Mutating a nanobody against an archaeal ZPR1-type protein

The target was an archaeal zinc finger ZPR1-type domain-containing protein, or possibly one domain of it: MAIFHCIEEWRALALKTMASKPEGHVDLFCPSCSSETEHVTLREKEAGGGVDLLVRCSECNHVHTVILRPSKLVKIGMTLSDGKSSSFESIDSDDDEEIRVGDTFEHDGFEWTITRLEGQDARSMKKMVAGSIRRGWAIRVDRVIIPLTMTDGEVSRSSSMECSPDTIFSCETHIEVEGSTWVIRAIHTGKGRTLRGRRAAADIRRMYLHAE

The starting binder was a nanobody: EVQLLESGGGLVQPGGSLRLSCAASGRTLLLNAMGWFRQAPGKGREFVATIRLNSGRTYYGDSVKGRFTISRDNSKNTAYLQMNSLRAEDTAVYYCAARTPYGSSNYDQNNYLYWGQGTQVTVSS

Every structure and binding effect described here was computed rather than measured. Residues are numbered sequentially along each chain, without an antibody numbering scheme.

The site had two chemical characters. An acidic stretch of the target, including D94, D96, E97 and D103, faced the binder's CDR2 loop and part of CDR3. A more hydrophobic area, including target L28, V51 and V66, met CDR1 and CDR3. Each step was made from, and compared with, the best design so far, called the working design.

Step 1 was Y102G in CDR3, and the predicted hold on the target became looser. The tyrosine had rested against target L28 and V66 and hydrogen bonded to the backbone of F29. Glycine only grazed target D96, and the binder shifted. The likely cost was the loss of a side chain that could both cover hydrophobic surface and satisfy a polar group.

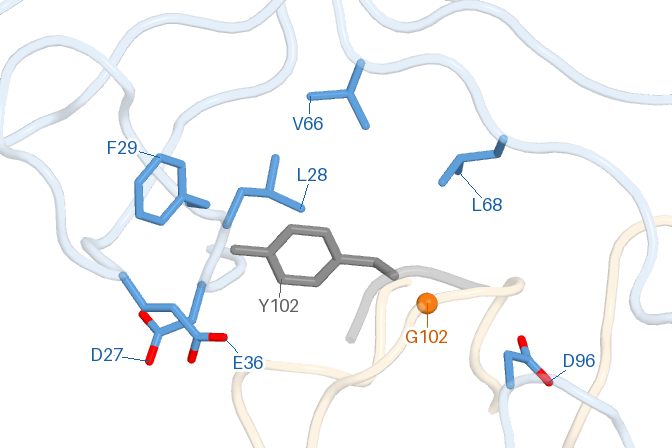
Y102G near target L28, F29 and V66, with the old side chain gray, the new residue orange and the target blue. Each close-up shows one of several predicted models, with close polar atoms joined by dashes; the text goes by what most predictions agree on, which may be fewer bonds.

In step 2, Y107R in CDR3 did essentially nothing to predicted binding. Tyrosine had lain against target R100 and D103, hydrogen bonding to the latter, whereas arginine lost these contacts and sat near the like charge of R100. New contacts elsewhere, including binder L30 with target R69, may have compensated. The mutation was not kept.

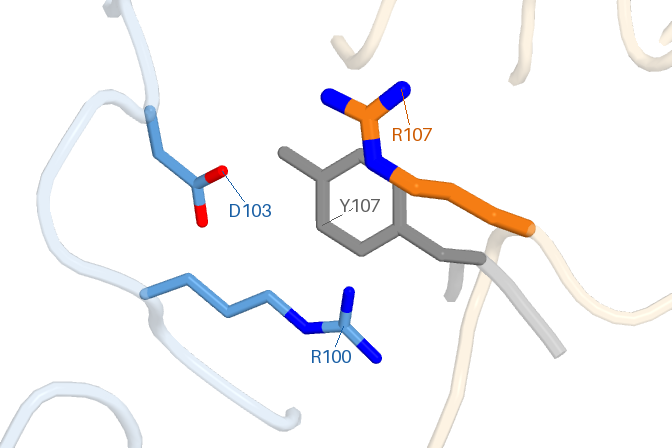
Y107R beside target R100 and D103.

With N54S in CDR2, step 3, the binder was expected to bind less avidly than the working design. Asparagine had touched target L73 and hydrogen bonded to D94. Serine scarcely reached either in the altered pose, suggesting that a shorter polar side chain could not do the same job.

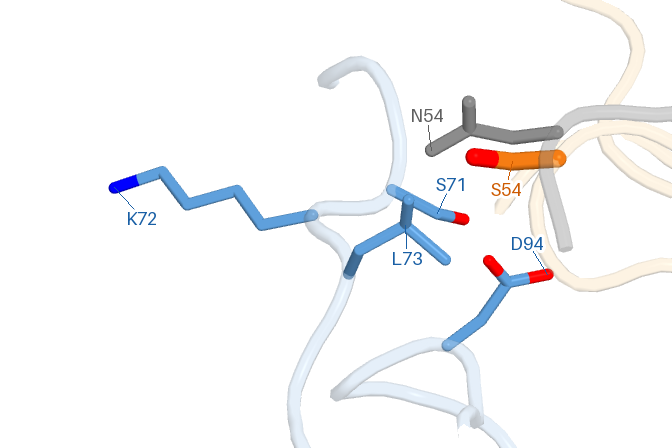
N54S with target L73 and D94.

Step 4 made R52K/R57H/T58N in CDR2, which left modelled binding about the same. Lysine kept the salt bridge to target D94 but lost those to D96 and E97. Histidine gave up a bridge to target E97, instead meeting F105 and hydrogen bonding to the D92 backbone. Binder position 58 stayed peripheral, while binder N106 gained a hydrogen bond to target E97. Gains plausibly balanced losses, and the working design stayed unchanged.

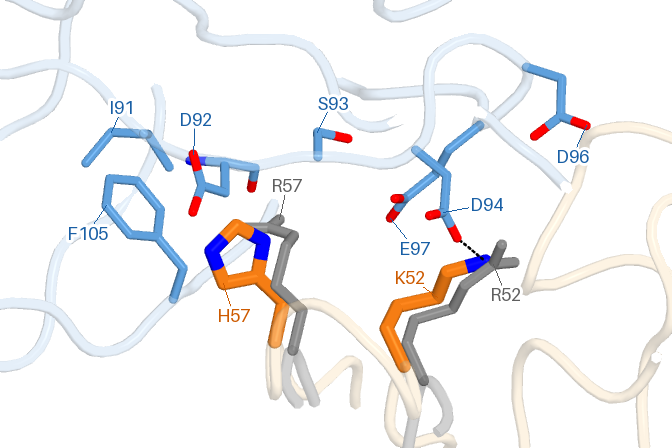
R52K and R57H among target D92, D94, D96, E97 and F105.

Step 5 was Y59R/G103S/S104A, and the computed hold was looser. Binder Y59 had hydrogen bonded to target E97; arginine instead formed a salt bridge with target D103, close to the positive R100. In CDR3, a backbone hydrogen bond from S104 to target E98 disappeared, and the new S103 made one to target I67. With the pose rearranged, the loss could not be assigned to one mutation.

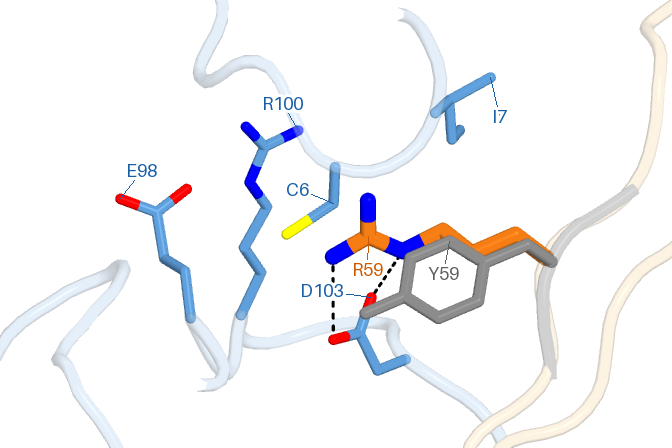
Y59R near target I7, R100 and D103, with the old binder laid onto the new pose.

In step 6, N106I in CDR3 reduced predicted binding. Asparagine had only brushed target E97 and E98, and isoleucine found no lasting partner, so direct contacts explained little. However, the binder moved, losing the hydrogen bonds from its N54 to target D94 and from its S104 to target E98. The branched hydrophobic residue may have disturbed the loop's shape.

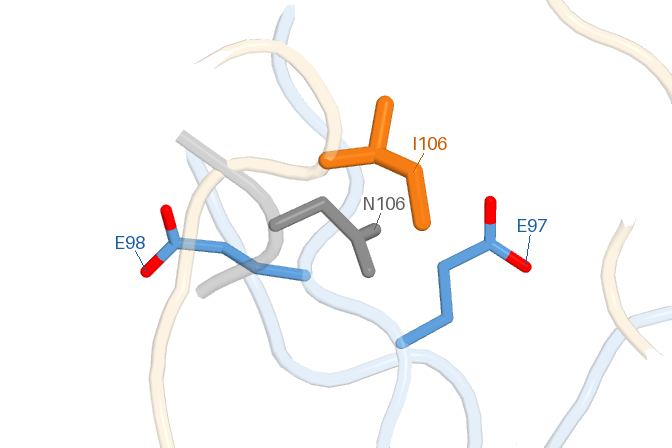
N106I with target E97 and E98.

The binder carrying Y59S in CDR2, step 7, was expected to bind less avidly. Tyrosine had lain against target E97 and D103 while hydrogen bonding to E97, but serine made no stable contact. Binder R52 also lost its salt bridge to target E97, so the ring may have helped to position that glutamate.

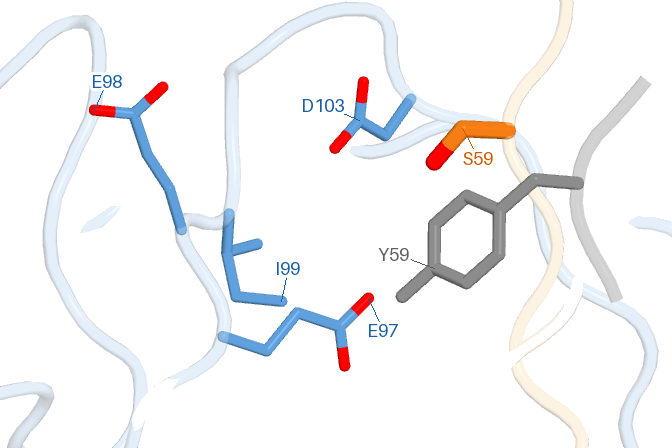
Y59S beside target E97 and D103.

Step 8 made Y59R alone, which compromised modelled binding. Arginine hardly reached target D103, the tyrosine's contacts with target E97 vanished, and binder R52 again lost its bridge to that residue. A positive charge might seem suited to an acidic patch, but it apparently could not replace the fit of the ring and hydroxyl.

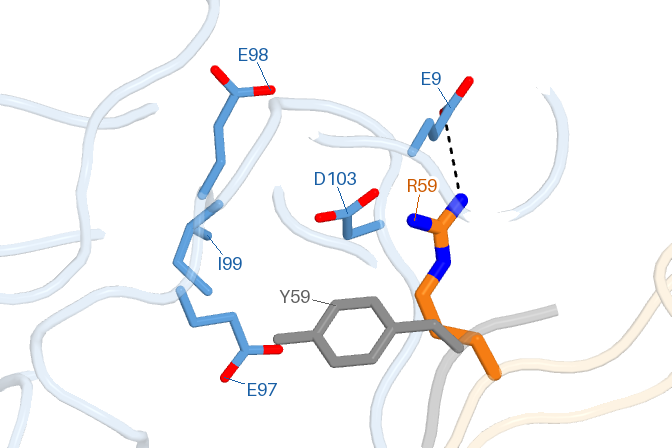
Y59R with target E97, E98, I99 and D103.

Step 9 was R52F in CDR2, and the predicted grip loosened. Phenylalanine still lay against target D94 and E97 but could not reproduce arginine's salt bridges to D94, D96 and E97. New hydrogen bonds from binder S55 to target D94 did not make up the difference. Together with the lysine tolerated in step 4, this suggested that charge mattered more here than bulk.

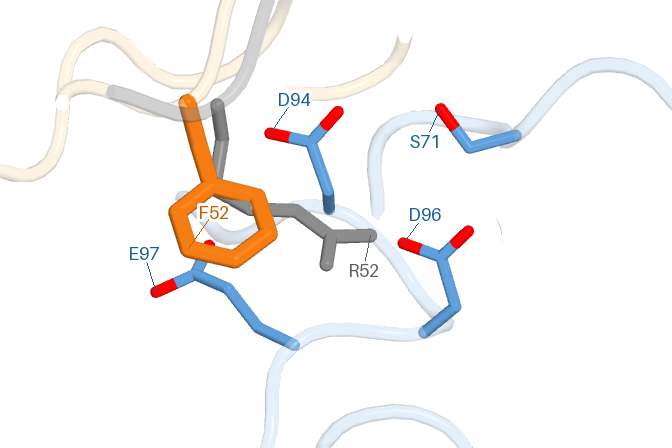
R52F facing target D94, D96 and E97.

In step 10, G103R/N106P/L113I in CDR3 greatly reduced predicted binding. All three original residues had been marginal at the interface. Isoleucine now met target V26, but arginine found no steady partner and proline only skimmed target E98. The binder shifted and lost contacts with target R69, S71 and the E98 backbone. Removing glycine and adding proline both restrict a backbone, so loop distortion was plausible, though no mutation was isolated.

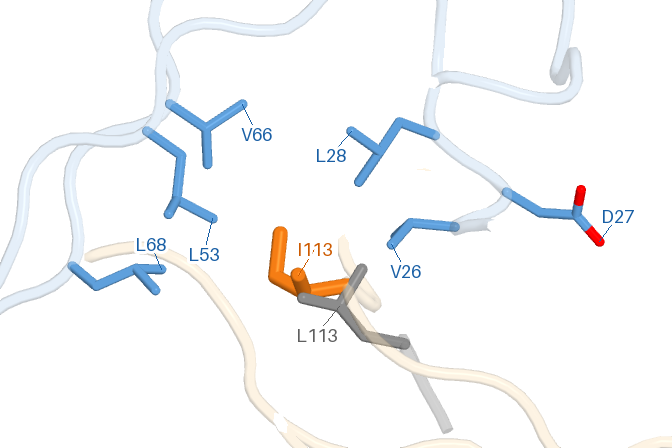
L113I near target V26, D27 and L28.

With S105W in CDR3, step 11, the binder was predicted to bind less avidly. Serine had made only glancing contact with target E98 and R100. Tryptophan settled against that arginine, but binder Y107 lost its own contact there, and binder S104 lost its backbone bond to target E98. The large ring seemed to gain its place at its neighbours' expense.

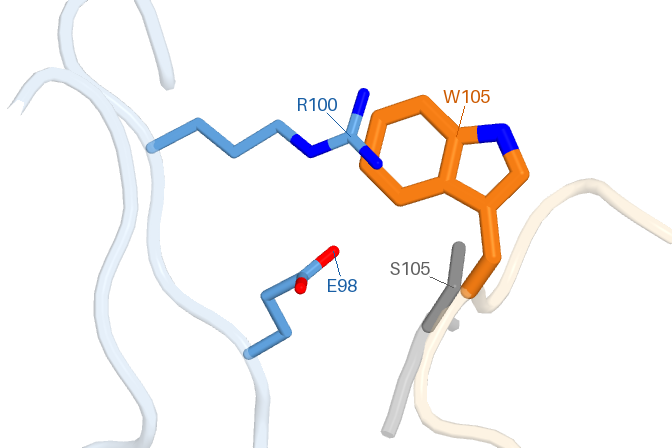
S105W beside target E98 and R100.

Step 12 made R57L/Y59L/Y107L, which severely compromised computed binding. The original residues had supplied a salt bridge and a hydrogen bond to target E97, and a hydrogen bond to target D103. The variant could not be placed reliably, so its contacts were unknown. Leucine side chains offer carboxylates no polar partner, a likely reason for the combined loss.

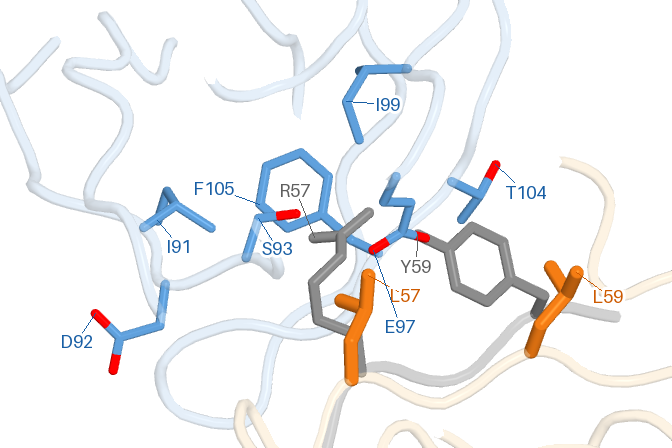
R57L and Y59L with target S93, E97 and I99.

Step 13 was S55G in CDR2, and the predicted hold became tighter. Serine had leaned on target S93, whereas glycine formed a backbone-to-backbone hydrogen bond with target D92, perhaps helped by its flexibility. In the shifted pose, binder R27 gained packing against target E44 and E46, although binder R52 lost its bridge to target D96 and binder N32 its bond to target S71. This variant became the working design.

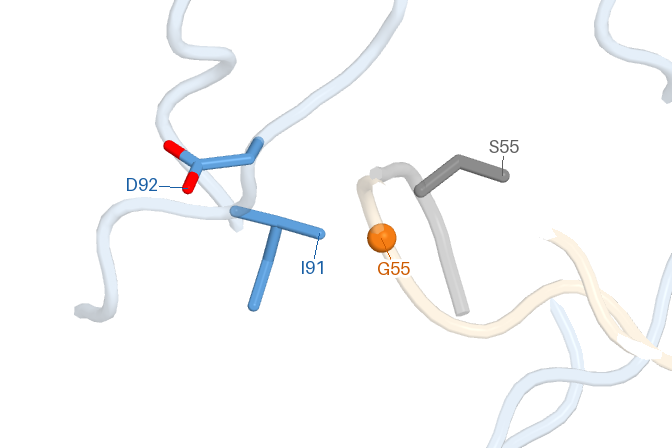
S55G near target I91 and D92, with the old binder laid onto the new pose.

In step 14, N54K reduced predicted binding relative to the new working design. Here asparagine had contacted target L73, D92 and S93 and hydrogen bonded to D94. Lysine touched target S71, L73 and D94 and bonded to the S71 backbone, but formed no salt bridge. Binder E1 and R27 lost contacts with target E44, so accommodating the longer side chain may have carried a distant cost.

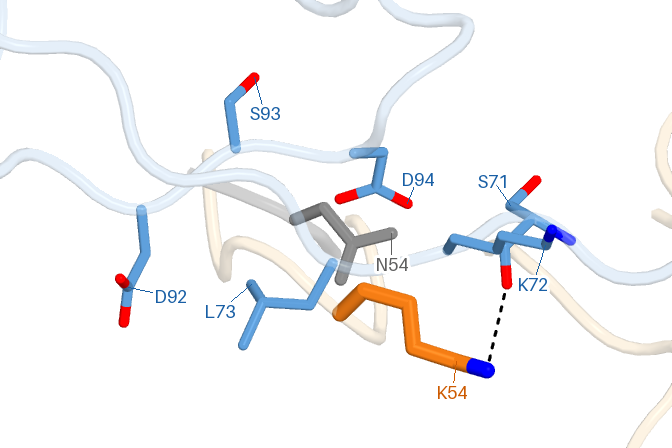
N54K among target S71, L73, D92, S93 and D94.

The binder with N54D, step 15, was expected to bind far less avidly, and no dependable pose emerged. Aspartate is nearly the same shape as asparagine, but it replaces a hydrogen bond donor with a negative charge. Next to target D92 and D94, repulsion was the likely explanation.

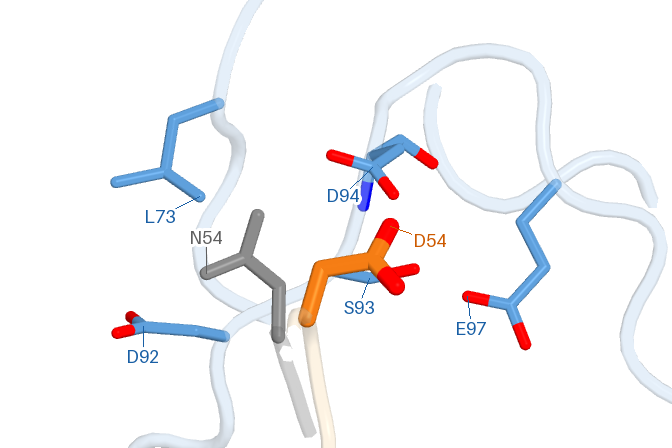
N54D near target L73, D92 and D94, with the variant laid onto the earlier design's pose.

Step 16 made G55S/T100V/N106S, which improved modelled binding. The restored serine traded the backbone bond with target D92 for contact with S93. Binder N32 and R52 regained their links to target S71 and D96, while the extra packing by binder R27 disappeared. In CDR3, valine lay against target L68 as threonine had, perhaps suiting it better for lacking a hydroxyl, and position 106 had no steady contact before or after. No single mutation could be credited, and all three were carried forward.

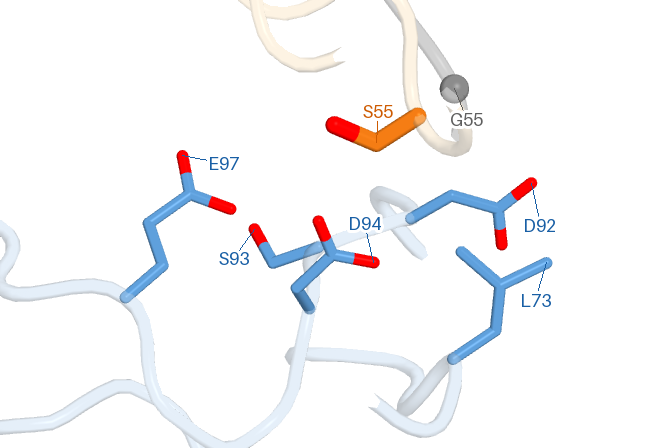
G55S near target D92, S93 and D94, with the old binder laid onto the new pose.

Step 17 was Y59G, and the predicted hold became much looser. Tyrosine had hydrogen bonded to target E97 and the E98 backbone while resting on D103. Glycine kept none of this, and binder L30, N110 and L113 also lost contacts as the pose moved. The tyrosine therefore appeared to anchor more than its immediate surroundings.

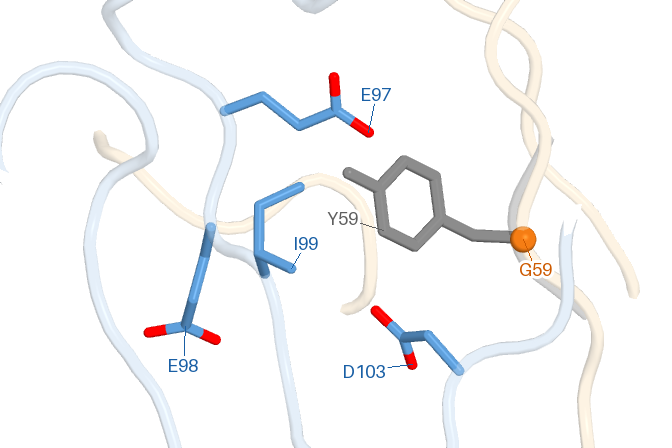
Y59G with target E97, E98 and D103.

The best design overall came from step 16: EVQLLESGGGLVQPGGSLRLSCAASGRTLLLNAMGWFRQAPGKGREFVATIRLNSGRTYYGDSVKGRFTISRDNSKNTAYLQMNSLRAEDTAVYYCAARVPYGSSSYDQNNYLYWGQGTQVTVSS

Because position 55 had returned to serine, it differed from the start only by T100V/N106S. It was predicted to bind better than the start, and its interface was modelled with confidence.

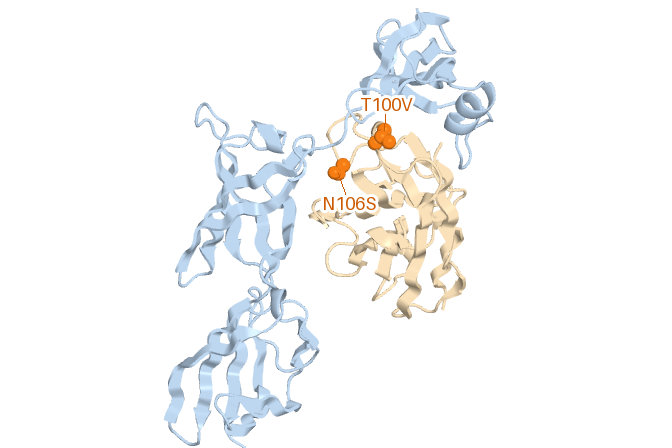
The final complex, with the target pale blue, the binder pale orange and the side chains changed by T100V/N106S as orange spheres.

Against the target's acidic stretch, the predictions favored a positive residue at binder position 52, asparagine at 54 and tyrosine at 59, where every replacement fared worse. Against the hydrophobic area, they favored the ring of binder Y102 on target L28 and V66. Binder V100 on target L68 and a small polar S106 were favored as a pair. Binder position 55 accepted glycine or serine, while 57 and 107 tolerated the polar alternatives tried.

The predictions argued against a negative charge at binder position 54, against swapping the polar partners of the acidic stretch for hydrophobic residues, and against bulky hydrophobic residues at binder 105 or 106. Several variants with weaker predicted binding lost the backbone bond from binder S104 to target E98, so the CDR3 shape that supported it appeared worth preserving.